Target, cytochrome c-555 from Roseovarius: MNSIVRKFTSNPFQISMICLALGASFALAHSEIENPTVLKRVHAMEDMEEARLTLSEMAQGLRGFDALSAERARARLIQQSADLPKLFKSPQMDPKTTALQVIWGNWRDFKVKSNKMKKASKGLNVSSVASLRTGLPALENACQACHRAYRQAGQ

Starting binder, a minibinder of 94 residues: GLTEDEAVERFRAQQREIFEEARARGDDVDVDGMSLDEVLAEESEFLDALLRQIREAFHAGDRAALRQMRASFARVDAPYLRALVQLVDALLAA

Predicted structure:
């Protein structure tokens, strides 16, 4: 066990994966949320994160490059980014989360950031590791900007 | 200090100013075929819902809920969120 942990922690990208695999946000989101609309929002965010991680891991060499998997991940990001405003239009609340108050208080910006994520996903060339490394910074920046402003689902 | 009604009036004046600045800039927010005016109207509906939540917490004397809302709004530096912080601060001072 300690040797496996040391092996993973000697690679900073593997430390990131271990932290994400141990992250509480997935468990908290599923165990505390009963509203079906809020659950759809959480699942959409999880699906987008999974797709983003698939592409990021290929670019970093943590996952073998596979063009079909990369294109599926890209397509999922495009679809989910386009759907975010519709998914968040209804002011449905679960008693366990108040994250939507910031989204609704800054709705125009939320739509702009969602559109930027869609555009970055559509513009991403996933035909090779080199093209992923070139295009991923724009996608990562768009995801981070939205998460920094609005990622409060587990609060 | 401001009364509840005065604080709400100040927020509505701020809301109108931010609305008119967005219209004057003409920012393109066309997502799924919505015009800027449609997005701003939708935005106003969400702000009304937030205002109702804030006023409900104030009338219930729920200072902890008001502080939690304030903390959430303060995490992002944006015009409506700054106005909402100022509204909550005025209500906490009342």
């Amino acid at each position: 066990m300690n040797s496996i942990v040391r092996k993973f922690t000697s690679n900073p990208f593997q430390i990131s994966m271990i932290c994400l695999a141990l992250g509480a946000s997935f468990a908290l989101a599923h165990s505390e949320i009963e509203n079906p609309t809020v659950l759809k929002r959480v699942h959409a965010m999880e699906d987008m994160e999974e797709a983003r991680l698939t592409l990021s891991e290929m670019a970093q060499g943590l996952r073998g490059f596979d063009a079909l998997s990369a294109e599926r991940a890209r397509a999922r990001l495009i679809q989910q980014s386009a759907d975010l405003p519709k998914l968040f239009k209804s002011p449905q609340m679960d008693p366990k989360t108040t994250a939507l108050q910031v989204i609704w208080g800054n709705w125009r910006d939320f739509k702009v950031k969602s559109n930027k994520m869609k555009k970055a996903s559509k513009g991403l060339n996933v035909s090779s590791v080199a093209s992923l490394r070139t295009g991923l910074p724009a996608l990562e920046n768009a995801c981070q900007a939205c998460h920094r402003a609005y990622r409060q689902a587990g609060q | 200090g401001l009364t509840e009604d005065e604080a709400v009036e100040r927020f509505r004046a701020q809301q109108r100013e931010i609305f008119e600045e967005a219209r004057a800039r003409g920012d393109d927010v066309d997502v799924d075929g919505m015009s800027l005016d449609e997005v701003l109207a939708e935005e106003s509906e969400f702000l009304d819902a937030l205002l109702r939540q804030i006023r409900e917490a104030f009338h219930a004397g729920d200072r902890a809920a008001l502080r939690q809302m304030r903390a959430s709004f303060a995490r992002v530096d944006a015009p409506y969120l700054r106005a909402l912080v100022q509204l909550v601060d005025a209500l906490l001072a009342a």

The site was a largely helical face of the target, where Gln101, Val102, Trp104, Gly105 and Trp107 lay among basic residues such as Lys89, Arg108 and Lys111. The binder met it with its second helix, the preceding loop, and the region joining its third and fourth helices. All structures were predicted, and every effect on binding was computed from them rather than measured.

Each step edited the best design so far, called the reference, and was compared with it. Below, residues numbered 85 or higher belong to the target, and the rest to the binder.

Step 1 combined E38Q, F46P and A64E. Phe46, in the binder's second helix, lay against the target's Lys89, Pro91, Trp104 and Trp107, while Glu38 and Ala64 had no lasting target contact. The edits were predicted to impair binding and were dropped. No reliable complex emerged. Proline both removes the aromatic ring and disrupts helical hydrogen bonding, making F46P the likeliest cause.

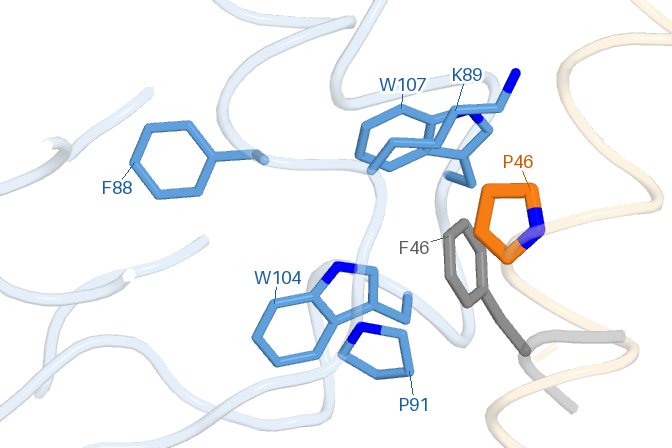
F46P near the target's Lys89, Pro91, Trp104 and Trp107, with the old side chain gray, the new one orange and target residues blue. Each close-up shows one of several predicted models, with close polar atoms joined by dashes; only those that persist from model to model count as bonds in the text.

Step 2 made M69S, L81K and L84K. Met69, in the third helix, grazed the target's Gln101. In the fourth helix, Leu81 rested on Val102, Gly105 and Asn106, and Leu84 only brushed Gly105. Predicted affinity increased, and this design became the reference. Ser69 and Lys81 made no persistent contact, but Lys84 packed against Gly105. The binder shifted, bringing Asp27 against Val112 and the Asp28 backbone into a hydrogen bond with Asn115. Lysine's long stem can cover a surface while its charge stays in water, which may have suited this spot, although the gain could not be assigned to one edit.

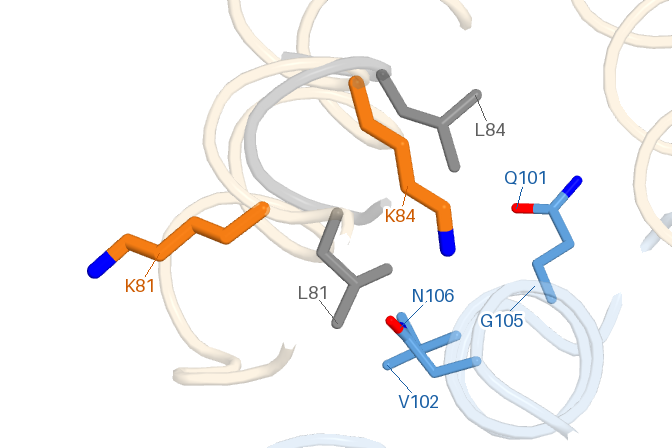
L81K and L84K near the target's Val102, Gly105 and Asn106, with the old binder laid onto the new pose.

Step 3 introduced F73M, R75I and P79S. In the third helix, Phe73 lightly touched the target's Val102, and Arg75 skimmed Gln152, Ala153 and Gln155. Pro79, in the following loop, sat against Asn106 and Asp109. The variant underperformed badly in silico and was discarded. Its placement was uncertain, so contacts could not explain the loss, though removing proline may have loosened the loop.

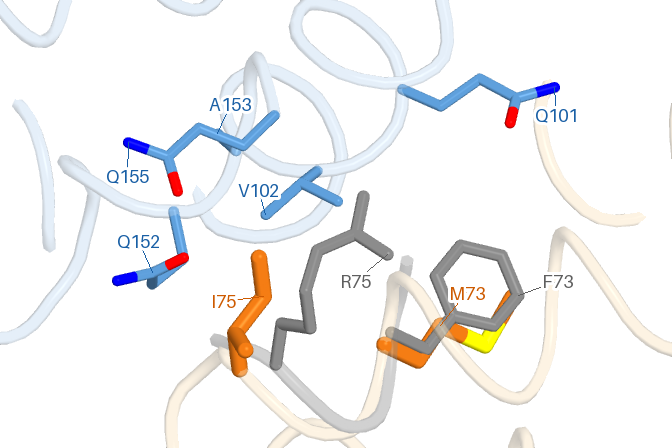
R75I and F73M near the target's Val102, Gln152, Ala153 and Gln155, with the variant laid onto the earlier pose.

Step 4 tried D27E, D32S and F46Q. In the loop before the second helix, Asp27 lay on the target's Arg108 and Val112 and formed a salt bridge with Arg108, while Asp32 touched Pro85 and paired with Lys111. Phe46 covered Lys89, Trp104 and Trp107. Binding was predicted to weaken sharply, so the reference stood. The variant could not be positioned with confidence. It had given up both a charge partner for lysine and a ring beside the tryptophans, and either could have mattered.

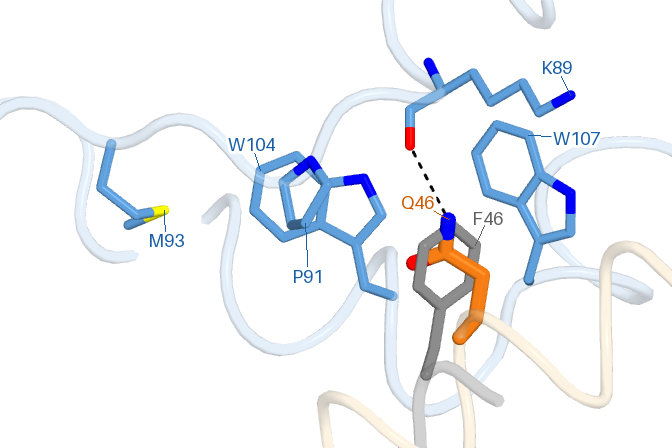
F46Q beside the target's Lys89, Trp104 and Trp107.

Step 5 joined F46Q with S69M and V76S. Phe46 had the same neighbours, and Ser69 had no regular partner. Val76, in the loop after the third helix, packed against the target's Val102, Tyr150 and Ala153. Predicted affinity fell steeply, and the set was rejected. Gln46 still lay on both tryptophans and hydrogen-bonded to the Lys89 backbone. Met69 reached Gln101, and Ser76 kept Val102 while bonding to the Ala149 backbone. The new hydrogen bonds apparently did not repay the nonpolar surface lost.

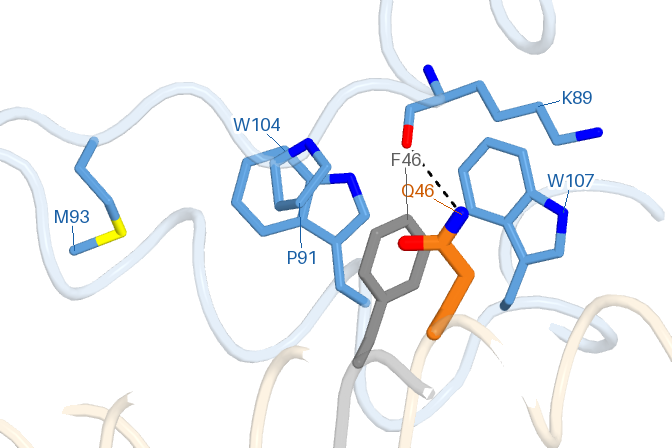
F46Q with the target's Lys89, Met93, Trp104 and Trp107.

Step 6 paired D32S with F46Q, replacing the aspartate that bridged to the target's Lys111 and the ring that covered Lys89, Trp104 and Trp107. The pair was predicted to impair binding severely and was not kept. Again there was no dependable model of the complex. D27E had therefore not been needed for a loss like that of step 4.

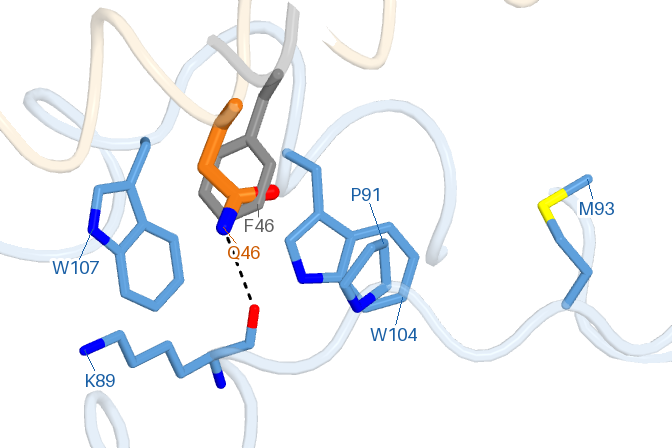
F46Q among the target's Lys89, Pro91, Trp104 and Trp107.

Step 7 applied S69M and V76S. Ser69 had been without a steady partner, and Val76 had rested on the target's Val102, Tyr150 and Ala153. This variant outperformed the reference in silico and replaced it. The restored Met69 only grazed Gln101, while Ser76 touched Val102 and hydrogen-bonded to the Ala149 backbone. Next door, the binder's Asp77 gained a backbone-to-backbone hydrogen bond with Arg148. A small hydroxyl side chain may have let the loop settle against the exposed backbone there, though the two edits were not separated.

This design differed from that of step 5 only in keeping Phe46. The comparison isolated F46Q as the cause of that large predicted loss.

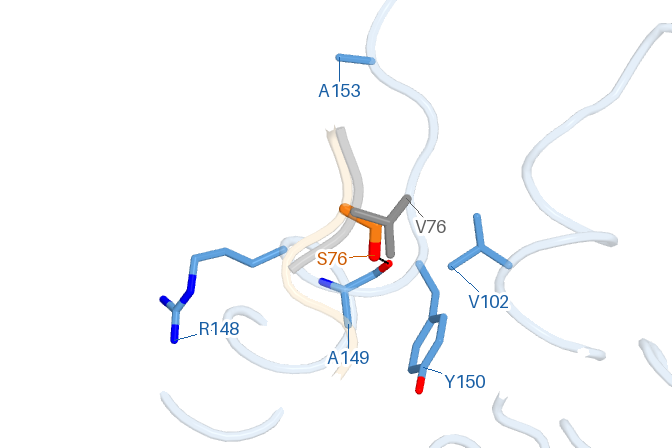
V76S near the target's Val102, Arg148, Ala149 and Tyr150.

Step 8 made M34Q, F46Q and A78S. The loop residue Met34 had slight contact with the target's Lys111, Phe46 lay on Lys89 and the tryptophans, and Ala78, also in a loop, rested on Tyr150. A large drop in predicted affinity left the reference in place. No trustworthy pose was found. Losing the ring could have been enough, so little was learned about the other edits.

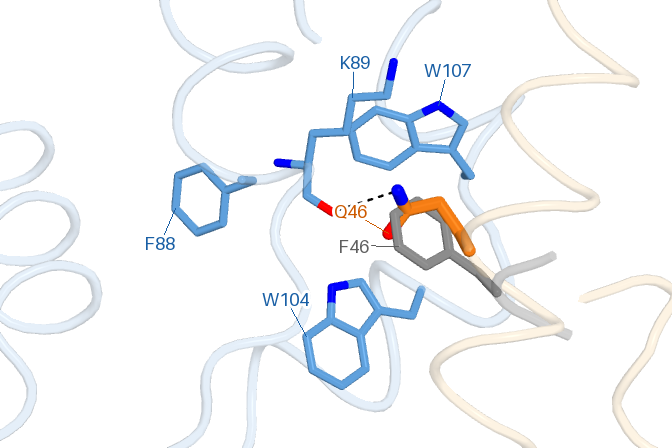
F46Q next to the target's Phe88, Lys89, Trp104 and Trp107.

Step 9 combined D27E, A78S and K81P. Asp27 paired with the target's Arg108 and touched Val112, Ala78 met Tyr150, and Lys81 had no lasting contact. The design underperformed in silico and was set aside. Glu27 kept the salt bridge but lost the packing, Ser78 left Tyr150 to hydrogen-bond with Asn106, and Pro81 remained without a partner. The binder's Val29 also lost Lys111. Looser packing in both loops was a plausible reason, since the charge pairing at Arg108 survived.

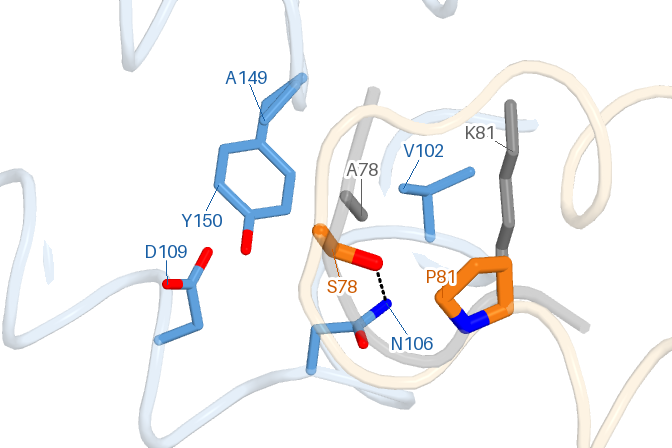
A78S and K81P near the target's Val102, Asn106 and Tyr150.

Step 10 put D27E together with F46Q, altering the residue on the target's Arg108 and Val112 and the ring on Lys89, Trp104 and Trp107. These edits were predicted to weaken binding and were not retained. Glu27 again held only the salt bridge, and Gln46 bonded to the Lys89 backbone while touching the tryptophans. The binder's Asp30 took over the links to Asn115 and Lys119 from Asp28. The lost ring probably contributed, but the contacts did not explain why the penalty was milder than in other Gln46 variants.

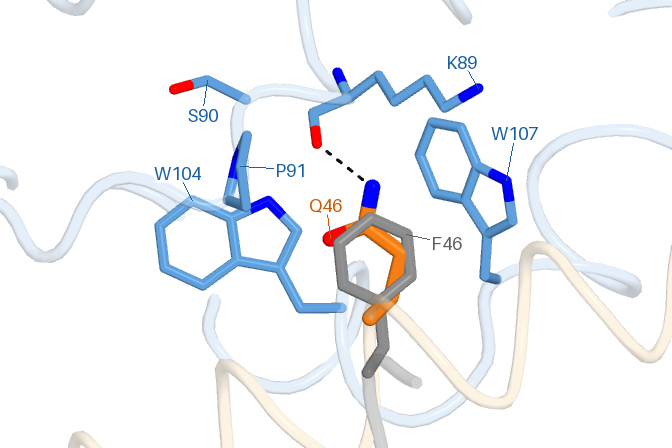
F46Q alongside the target's Lys89, Ser90, Trp104 and Trp107.

Step 11 introduced R25D, A78K and K84R. Arg25, in the first helix, sat near the like charge of the target's Arg108. Ala78 touched Tyr150, and Lys84 lay on Gly105 and hydrogen-bonded to its backbone. Predicted affinity decreased greatly, and the reference was unchanged. The complex was too uncertain to read. Reversing the charge at position 25 should in principle relieve repulsion, but bulkier side chains at 78 and 84 may have outweighed any benefit.

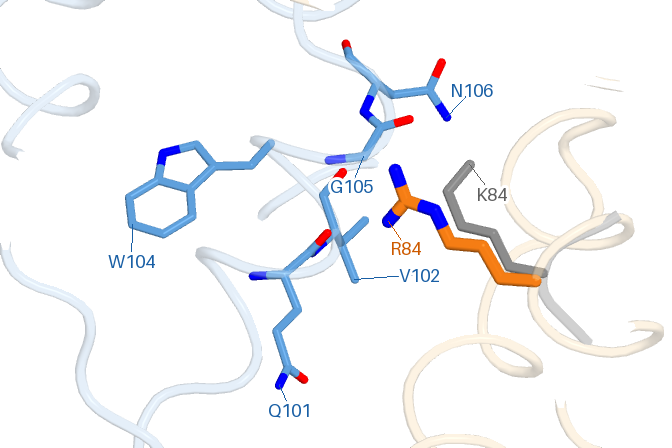
K84R near the target's Trp104, Gly105 and Asn106, with the variant laid onto the earlier pose.

Step 12 tested F46Q with K81P. Phe46 covered the target's Lys89 and tryptophans, whereas Lys81 had no consistent contact. In silico, the variant underperformed by a wide margin and was dropped. Gln46 made its familiar bond to the Lys89 backbone, and Pro81 found no partner. The binder shifted, and Asp27 lost its packing on Arg108 and Val112. Glutamine again seemed a poor substitute for a broad, flat ring, and proline may have added strain in the fourth helix.

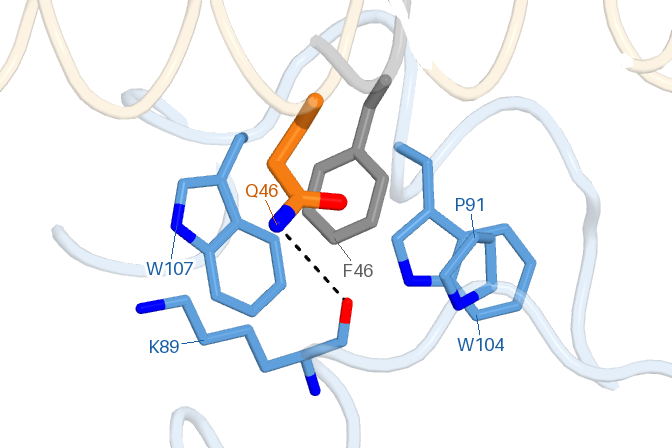
F46Q and the surrounding target residues Lys89, Pro91, Trp104 and Trp107.

Step 13 made D28E, Q53D and A78P. The loop residue Asp28 hydrogen-bonded to the target's Asn115 and formed a salt bridge with Lys119. Gln53, in the second helix, bonded to Gln101, and Ala78 lay on Tyr150. The edits were predicted to impair binding strongly and were discarded. With no convincing pose, the cause stayed open. Aspartate has less reach than glutamine and lacks its hydrogen-bond donor, while proline could have distorted the loop.

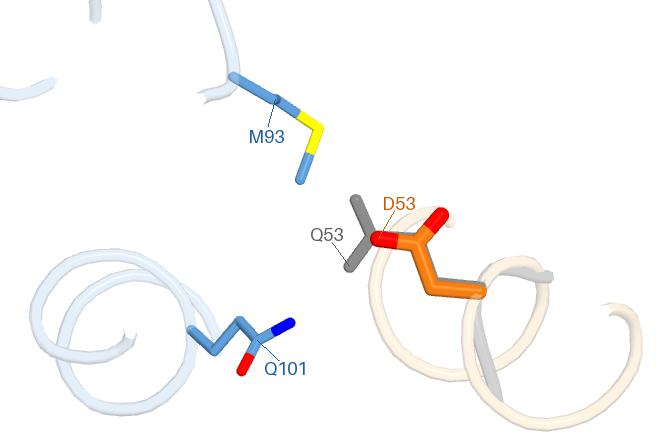
Q53D near the target's Met93 and Gln101, with the variant laid onto the earlier pose.

Step 14 paired D28S with S76V. Asp28 engaged the target's Asn115 and Lys119, and Ser76 touched Val102 and bonded to the Ala149 backbone. Predicted affinity dropped heavily, so the reference remained. Ser28 hydrogen-bonded to both former partners but could not form a salt bridge. Val76 packed on Val102 and Ala153 without the backbone bond, and the binder's Phe73 lost Gln101. The result agreed with step 7 in favoring serine at 76, though the missing charge at 28 could also have been responsible.

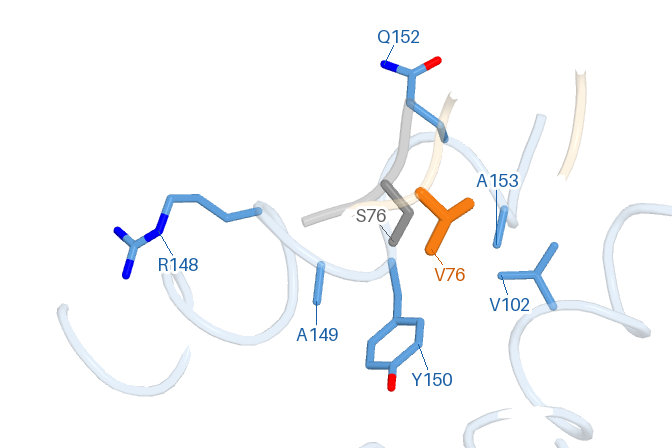
S76V near the target's Val102, Ala149 and Ala153.

Step 15 combined E42Y, Q68L and D77L. Glu42, in the second helix, formed salt bridges with the target's Lys89 and Lys111, and both lay against and hydrogen-bonded to Trp107. Gln68, in the third helix, brushed Thr98. Asp77 held Arg148 through packing, a salt bridge and a backbone bond. The variant was predicted to weaken binding drastically and was rejected. No credible complex was obtained. Removing acids that faced basic target residues was the likely cost.

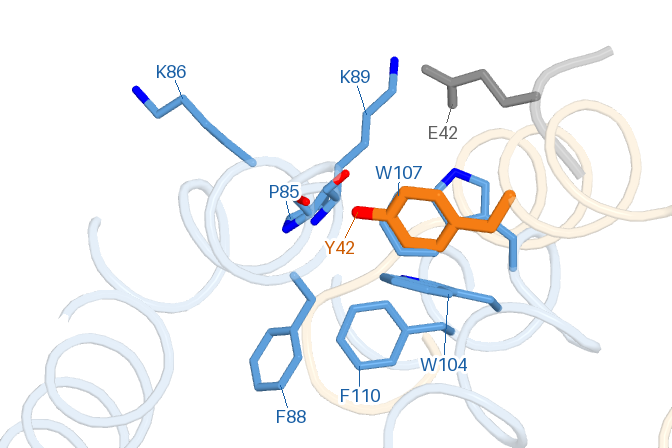
E42Y near the target's Pro85, Lys89 and Trp107, with the variant laid onto the earlier pose.

Step 16 applied D28S, E43D and F46N. Asp28 engaged the target's Asn115 and Lys119. Glu43, in the second helix, lay along Asn106 and Trp107 and hydrogen-bonded to the Arg108 backbone, while Phe46 covered Lys89 and the tryptophans. The design fell far short of the reference in silico and was not kept. Its pose was unresolved. The loss of a charge, a shorter reach at 43 and a small polar group in place of the ring could each have contributed.

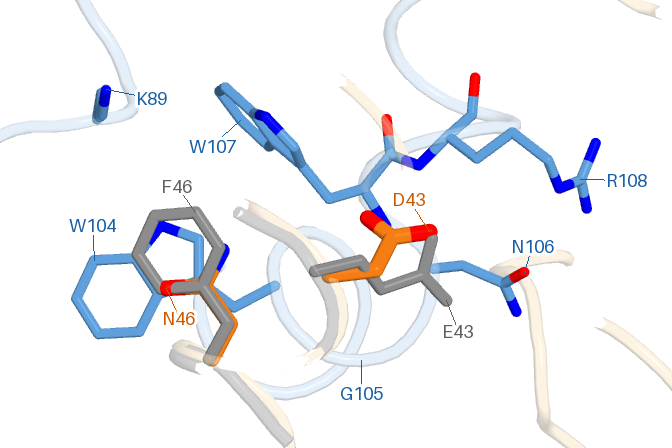
E43D and F46N near the target's Lys89, Trp104, Trp107 and Arg108, with the variant laid onto the earlier pose.

The best design overall came from step 7 and differed from the start by V76S, L81K and L84K. Its modelled interface was confident, and it far outperformed the starting binder in silico.

Final binder: GLTEDEAVERFRAQQREIFEEARARGDDVDVDGMSLDEVLAEESEFLDALLRQIREAFHAGDRAALRQMRASFARSDAPYKRAKVQLVDALLAA

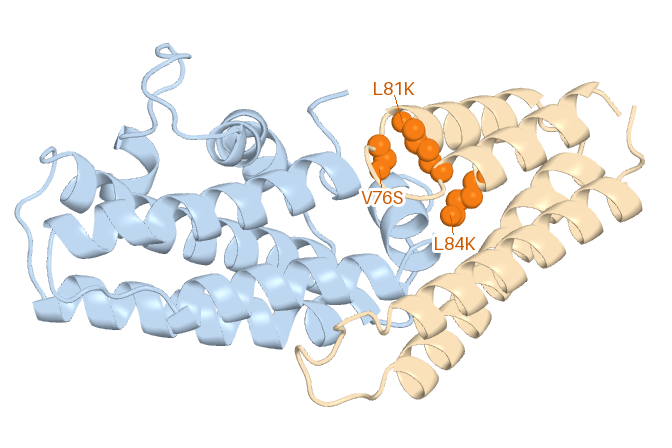
The whole final complex, with the target pale blue, the binder pale orange and side chains that differ from the start shown as orange spheres.

The predictions favored, most clearly, phenylalanine at binder position 46, against the target's Lys89, Trp104 and Trp107. Around it they favored acids facing basic residues: Asp27 at Arg108, Asp28 at Lys119, Asp32 at Lys111, Glu42 at Lys89 and Lys111, and Asp77 at Arg148. The preferred design also had Glu43 reaching the Arg108 backbone, Gln53 bonding to Gln101, serine at 76 for the Ala149 backbone, a small alanine at 78 against Tyr150, and lysine at 84 over Gly105. These preferences were less certain, because they came from grouped edits.

The changes to avoid, on these predictions, were polar residues or proline at position 46, removal of the interface acids, and new prolines in or near the contacting helices. Even exchanges between aspartate and glutamate appeared only in variants that underperformed, suggesting that this target called for the right side-chain length as well as the right charge.